The binder covers a patch of an alphaproteobacterial FMN reductase made up of a helical stretch, the loop leading into it and a neighboring segment of chain. The helix exposes a leucine and a phenylalanine alongside a charged aspartate and arginine.

The target's sequence is: MHMEILSGNPSPAGRTSRLALDVGQELASCLDLPAPEEVIELSAYASGLFEWGNATIAELKARLDASRFIVIATPTYKASYTGLLKAFLDTYSAGDLAGHVVVPVFTGGSPAHSLAPDFTLRPLLVELGASVPTPSLYVVSSLLDGENTVAADFVHDNRFTLKGAAHGLRLLEESAA

The starting design, a helical minibinder of 74 residues, is: SRRAARLYAALRPYFSAYMARRIMRLLSKGQMSLADVAEFLRMQYEGTSDEETRRRIDYVMDFLKRMEREDAAQ

Predicted starting complex, target first:
Amino acid sequence: MHMEILSGNPSPAGRTSRLALDVGQELASCLDLPAPEEVIELSAYASGLFEWGNATIAELKARLDASRFIVIATPTYKASYTGLLKAFLDTYSAGDLAGHVVVPVFTGGSPAHSLAPDFTLRPLLVELGASVPTPSLYVVSSLLDGENTVAADFVHDNRFTLKGAAHGLRLLEESAA
Amino acid sequence: SRRAARLYAALRPYFSAYMARRIMRLLSKGQMSLADVAEFLRMQYEGTSDEETRRRIDYVMDFLKRMEREDAAQ
Repeated sequence: MHMEILSGNPSPAGRTSRLALDVGQELASCLDLPAPEEVIELSAYASGLFEWGNATIAELKARLDASRFIVIATPTYKASYTGLLKAFLDTYSAGDLAGHVVVPVFTGGSPAHSLAPDFTLRPLLVELGASVPTPSLYVVSSLLDGENTVAADFVHDNRFTLKGAAHGLRLLEESAA
Repeated sequence: SRRAARLYAALRPYFSAYMARRIMRLLSKGQMSLADVAEFLRMQYEGTSDEETRRRIDYVMDFLKRMEREDAAQ
């Protein structure tokens, strides 16, 4: 069992990607999984998202299918996730993410958007069949400047839920074998 | 507490049990304020034409304004 880190930010390698990787590394430590070393930047895949049968998109989806935990991170655009992330998720059919645990991570400019992840992305992920056992993480971007404990605190606060989800995935893998 | 129970109950006309508990936790950690919840509700109000949904949002917003006044009087 391993995890993948996905960012829907059109601008790669920013604060959203750094937070996503930090969350993934804290999850790996919490769940005794290999630490992720990179973030999949959806911006690198934008040209293929609307092409039928695009091989690069198929390879990305196969990579995600091989994982069990997926951190999906996005900046907050218009009180929601990005159009880039939506375009990627639209390549899935209902139920296609069954057997995956998703941890949604948002960055934004205002505390008033703190509920946006659970009003927008979480319903979409559930439609696609993903398990979303924790609350989404929403972080006002300025809190990520300098040293911070945001990722560590989030994972610690949800550690029992996360460990339960990981145990359930291991049982499902054993049953399928 | 009685204040927390009153607030939770006041959120439920619009928010699911899950979302109401989410709001309560964010408030208790100082990650949202009552004003932030009210601003969120204003955005939802503007984003819908459904009269019943708007009435539910109005009920919650009115309660939040009352609670803010109570808190300020402390």

Nothing here is measured: all structures are computed, and every statement about binding comes from a predicted score for the interface.

At the start, binder helix 2 places Tyr18, Met19, Arg22 and Ile23 against the target's helix, while binder helix 3 lies along target Pro111, Ala112 and His113 and reaches target Leu115 and Phe119. Each mutant is made from the best design so far, called the template, and is compared with it.

Q: What does Asp36Glu, in binder helix 3, do to the starting design?

A: It is predicted to impair binding, and the template stays as it is. Asp36 rests against target Pro111. Glutamate keeps the charge but adds a methylene group, which may be awkward so close to the loop. The mutant cannot be placed reliably on the target, so this remains a guess.

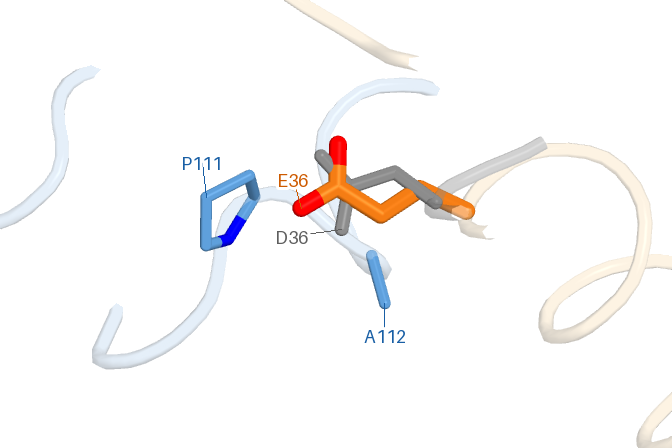
Asp36Glu is shown with the old side chain in gray, the new one in orange, and target Pro111 and Ala112 in blue. Only one of the repeated predictions is pictured each time, with dashes for its possible hydrogen bonds; the description keeps to bonds found in a majority of the models.

Q: How does Phe15Val, in the loop before binder helix 2, fare?

A: The mutant is inferior by the score and is set aside. Phe15 only grazes target Leu115, and the valine mutant has no dependable modelled arrangement. So light a contact hardly explains the result, though the ring may help support the binder's own fold.

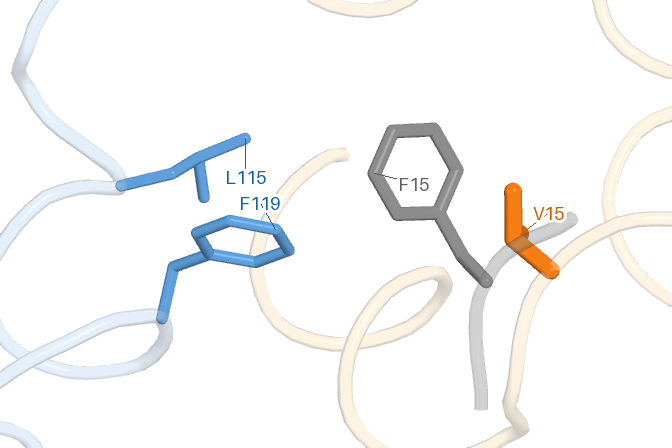
Phe15Val is shown with target Leu115 and Phe119.

Q: What follows from Met32His, in the loop between binder helices 2 and 3?

A: The predicted effect is negative, so methionine stays. Its flexible, nonpolar chain lies against target Ser114 and Leu115. A rigid, polar imidazole probably suits the leucine less well, although the mutant's position is too uncertain to reveal its contacts.

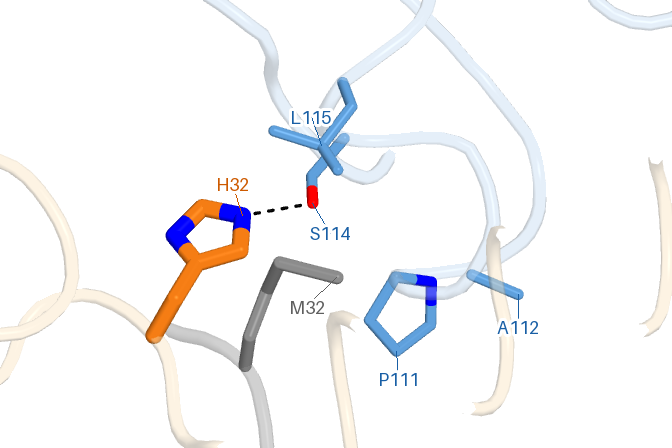
Met32His appears beside target Pro111, Ala112, Ser114 and Leu115.

Q: What happens when Tyr18Phe removes a hydroxyl from binder helix 2?

A: The predicted effect is neutral, and the template keeps tyrosine. Both rings lie against target Asp118 and Arg122, but only tyrosine can hydrogen-bond to Asp118. Losing that bond has no evident cost, which suggests that the ring supplies most of what this position contributes.

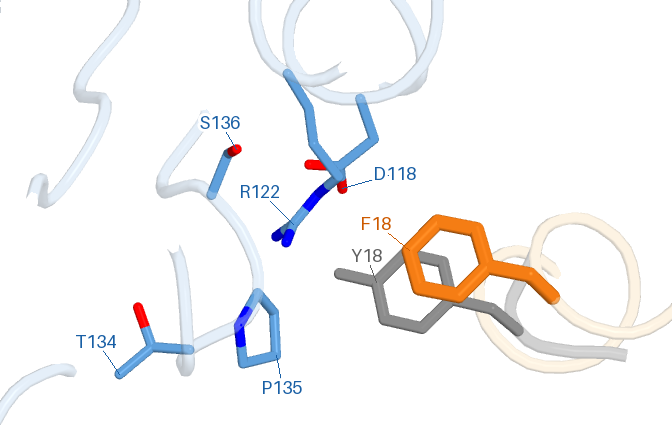
Tyr18Phe is shown among target Asp118, Arg122, Thr134, Pro135 and Ser136.

Q: How does Ile23Ala, also in helix 2, compare with the template?

A: It is far superior by the score and becomes the new template. Alanine still touches target Leu115, as isoleucine does. In addition, binder Arg22 now reaches Leu115, and binder Leu26 settles against target Ser114 and Leu115, while the salt bridge from binder Lys29 to target Asp157 disappears. The bulky, branched isoleucine seems to hold the helix off the target, whereas a methyl group lets its neighbors close in.

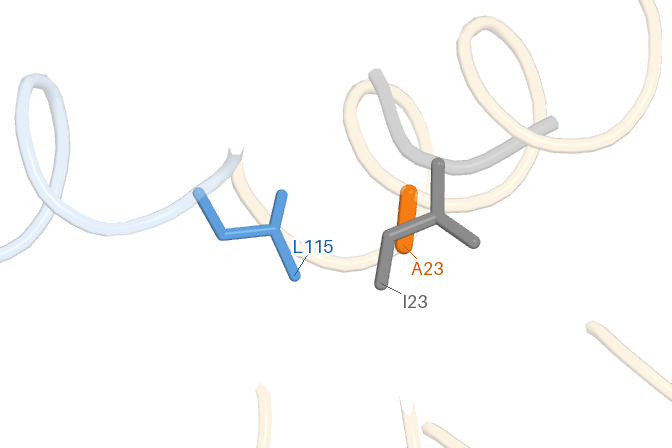
Ile23Ala is shown with target Leu115.

Q: With Ala23 in place, what is the effect of Met19Leu in helix 2?

A: The mutant is about level with the template by the score and is not adopted. Methionine spans target Leu115, Asp118 and Phe119, while the shorter leucine keeps Asp118 and Phe119 but misses Leu115. Binder Lys29 regains its salt bridge with target Asp157, perhaps offsetting the loss.

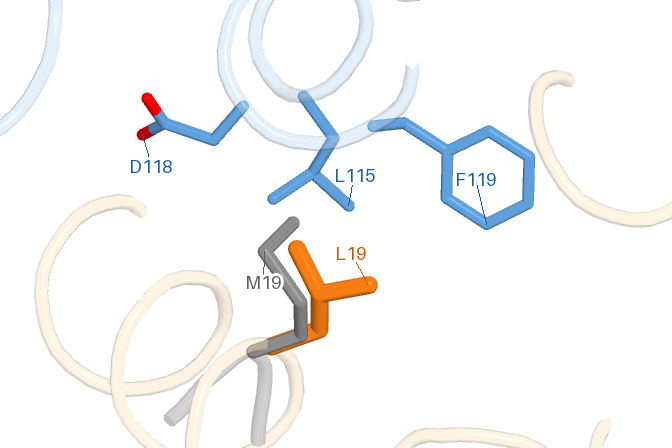
Met19Leu appears with target Leu115, Asp118 and Phe119.

Q: What does Tyr14Phe do in the loop before helix 2?

A: It is predicted to improve binding and is carried forward. Either ring contacts target Phe119, but in the mutant binder Gln44 also meets Phe119, and binder Phe15 gives up its contact there. Without the hydroxyl, the ring may sit more comfortably against this nonpolar side chain.

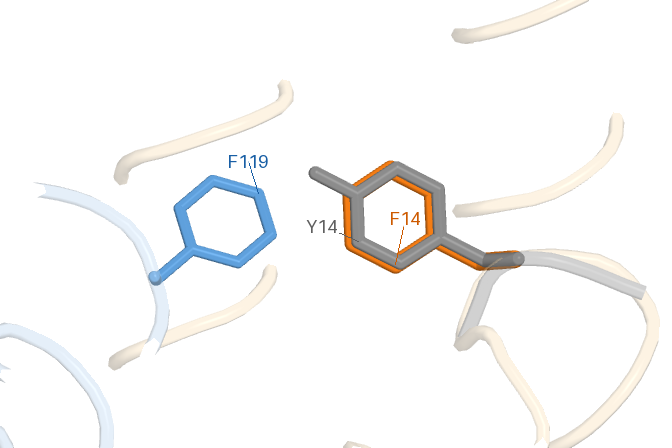
Tyr14Phe is shown beside target Phe119.

Q: How does Met19Leu fare now that the template also carries Phe14?

A: Here it is computed to be unfavorable, and Met19 stays. As before, leucine loses target Leu115 while binder Lys29 pairs with target Asp157. These contacts do not explain why the outcome differs, but the comparison shows that a mutation's predicted effect can depend on the surrounding sequence.

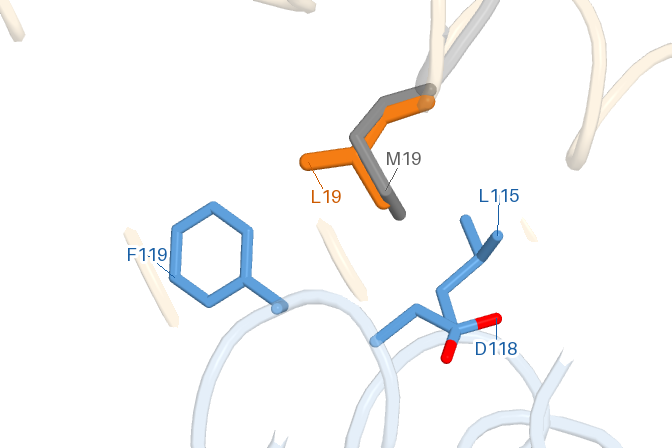
Met19Leu is shown against target Leu115, Asp118 and Phe119.

Q: What comes of Met43Glu, which puts a charge in binder helix 3?

A: It is predicted to stabilize the complex and joins the template. Methionine simply leans on target His113, whereas glutamate keeps that contact and adds a hydrogen bond to it. A carboxylate is a good acceptor, so the new bond is a plausible source of the gain.

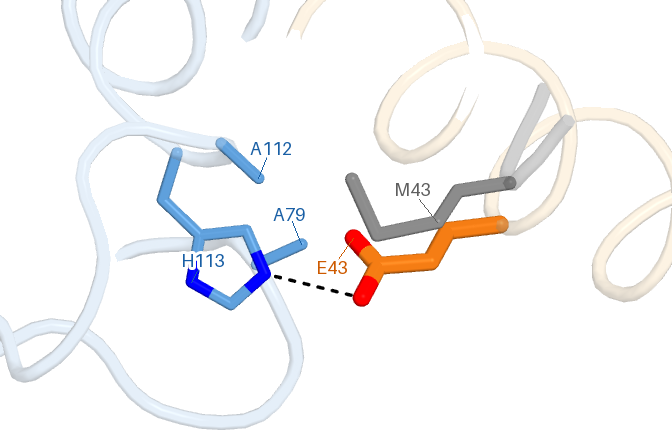
Met43Glu appears with target Ala79, Ala112 and His113.

Q: What is the effect of Ser49Gly, in the loop after helix 3?

A: The predicted effect is strongly negative, and serine is retained. Neither residue makes lasting contact with the target, yet binder Phe14 leaves target Phe119, binder Phe15 takes up that contact, and binder Phe40 reaches target Ala116. Glycine's flexibility may loosen the loop and shift the interface indirectly.

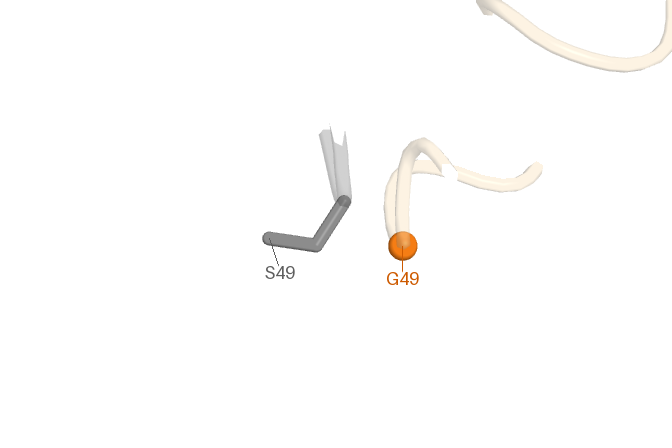
Ser49Gly is shown with no target residue near enough to draw.

Q: How does Leu26Met, in helix 2, compare?

A: It is inferior by the score, so Leu26 remains. Both side chains touch target Ser114 and Leu115, but the mutant loses a hydrogen bond from binder Gln31 to the backbone of target Tyr138. Compact leucine may hold this part of the binder in place better than flexible methionine.

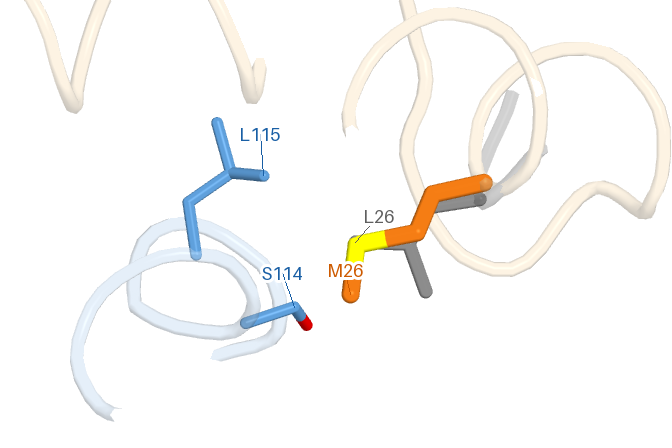
Leu26Met is shown with target Ser114 and Leu115.

Q: What does Phe15Leu do in the loop before helix 2?

A: It is predicted to impair binding severely and is dropped. In this template Phe15 rests on target Leu115. Leucine contacts target Phe119 instead, and binder Phe14 loses its place there. Together with the valine mutant, this suggests that the loop needs a large ring at position 15, and that nonpolar character alone is insufficient.

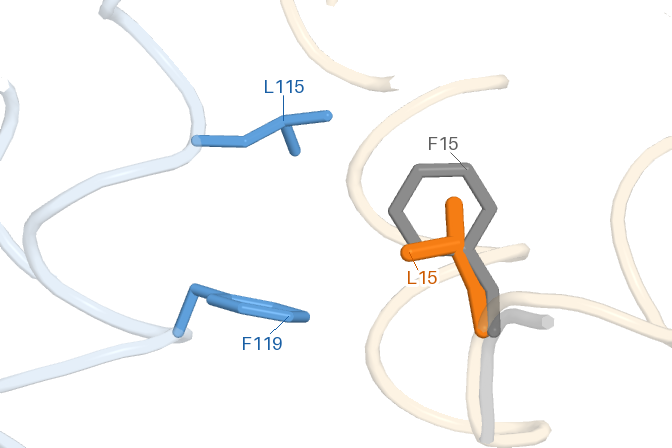
Phe15Leu appears beside target Leu115 and Phe119.

Q: What happens with Gln44Arg in helix 3?

A: The mutation is computed to be highly unfavorable, and glutamine stays. Arginine still touches target Phe119, but binder Phe15 replaces binder Phe14 against that ring. The longer, charged side chain may disturb the aromatic cluster, even though its own contact survives.

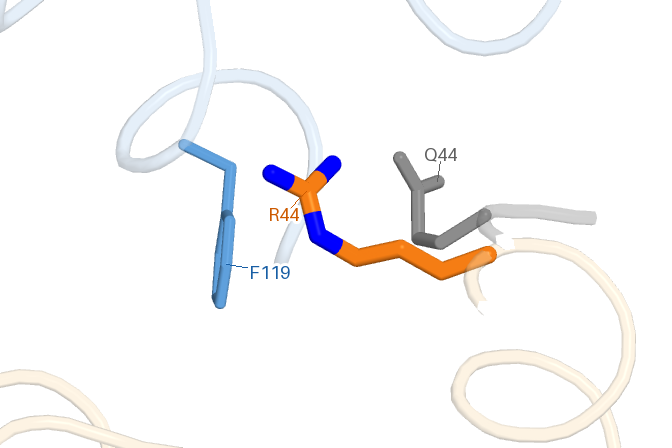
Gln44Arg is shown with target Phe119.

Q: How does Ser16Asp, in the loop before helix 2, fare?

A: Predicted binding is essentially unchanged, and the template keeps serine. Neither residue has a steady partner on the target, so the added negative charge presumably has little to attract or repel across the interface.

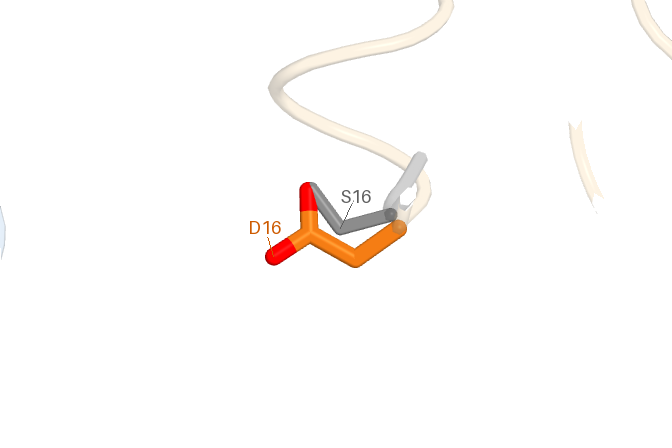
Ser16Asp is shown without target residues, as none lies close enough.

Q: What is the effect of Glu51Pro in binder helix 4?

A: It is computed to be neutral and is not carried forward. Position 51 has no persistent target contact before or after. Proline often disrupts helices, but this site lies near the start of one, where it tends to be tolerated.

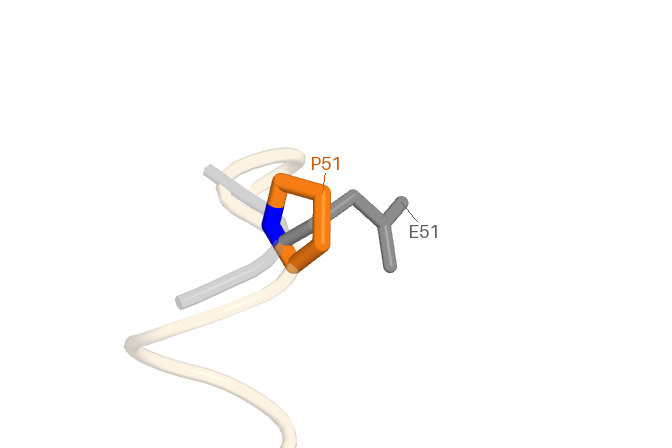
Glu51Pro appears with no target residue within drawing range.

Q: What follows from Leu26Tyr in helix 2?

A: It is predicted to destabilize the complex greatly, and leucine is kept. Leu26 fits against target Ser114 and Leu115, whereas the tyrosine mutant yields no trustworthy placement. The large ring probably lacks room. Since methionine also scores below leucine, shape appears to matter here as well as size.

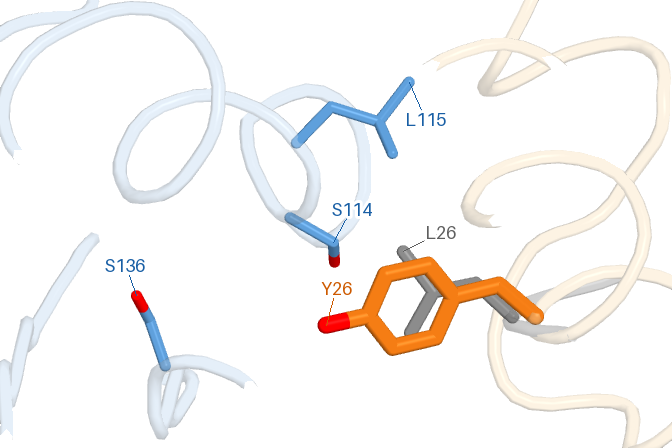
Leu26Tyr is shown near target Ser114, Leu115 and Ser136.

Q: How does Glu39Phe, in helix 3, compare with the template?

A: It is far inferior by the score and is discarded. Both residues touch target Ala112, so the ring finds no new partner. Meanwhile binder Phe14 yields target Phe119 to binder Phe15, and binder Phe40 meets target Ala116. The added bulk may shift helix 3 against the target.

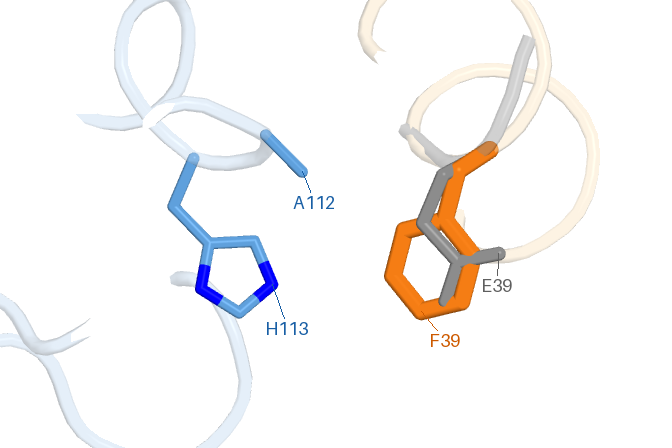
Glu39Phe appears with target Ala112 and His113.

Q: What does Arg22Lys do in helix 2?

A: Its predicted effect is strongly negative, so arginine stays. Arg22 forms a salt bridge with target Asp118, hydrogen-bonds to the backbone of target Ser136, and lies against target Leu115 and Pro135. Lysine keeps the salt bridge and Leu115 but loses Pro135 and Ser136. Binder Gln31 also loses its bond to target Tyr138, although binder Tyr18 gains one to Asp118. Arginine's broad guanidinium group seems to link two target segments in a way that lysine's amine cannot.

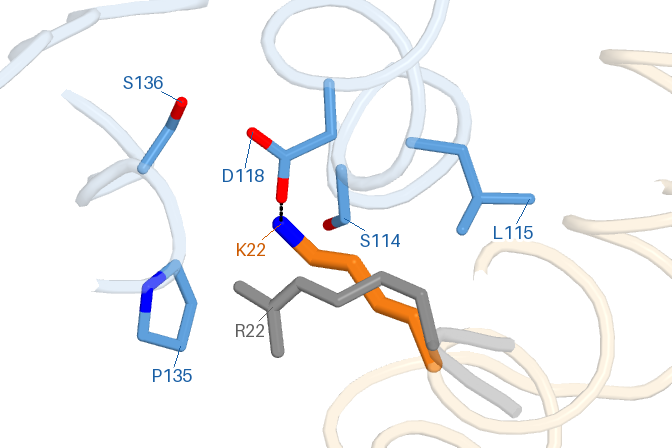
Arg22Lys is shown among target Ser114, Leu115, Asp118, Pro135 and Ser136.

The best design carries Ile23Ala, Tyr14Phe and Met43Glu, and is far superior to the start by the score, with a confidently modelled interface.

Its sequence is: SRRAARLYAALRPFFSAYMARRAMRLLSKGQMSLADVAEFLREQYEGTSDEETRRRIDYVMDFLKRMEREDAAQ

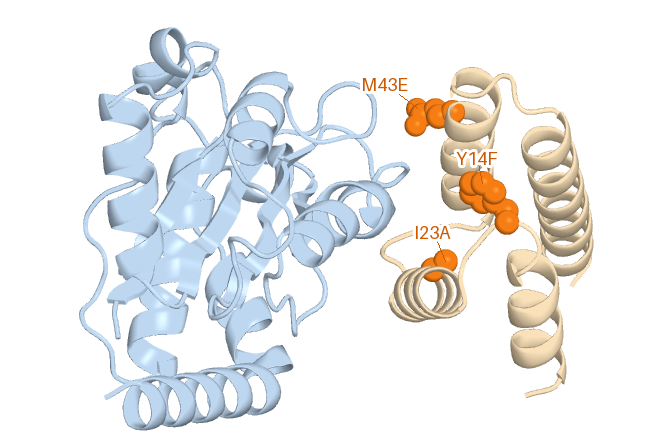
The whole final complex is shown with the target in pale blue, the binder in pale orange, and side chains that differ from the start as orange spheres.

Against this target, the predictions favor a closely fitted nonpolar surface around target Leu115 and Phe119. Binder Phe15, Met19, Ala23, Leu26, Met32 and Phe40 surround the leucine, while binder Phe14, Met19, Phe40 and Gln44 meet the phenylalanine. The preferred side chains are small at position 23, aromatic at 14 and 15, leucine at 26, flexible methionine at 19 and 32, and neutral glutamine at 44.

Around that center, they favor binder Arg22 joining target Asp118 to the Ser136 backbone, binder Glu43 hydrogen-bonding to target His113, and binder Gln31 reaching the backbone of target Tyr138. Binder Asp36 and Glu39 are preferred along the target's loop, and either tyrosine or phenylalanine serves at position 18.

The predictions argue against extra bulk at binder positions 23, 26, 36, 39 and 44, lysine at 22, and glycine at 49. They also disfavor changes that pull binder Phe14 off target Phe119, a shift that accompanies several of the large predicted losses without being established as their cause.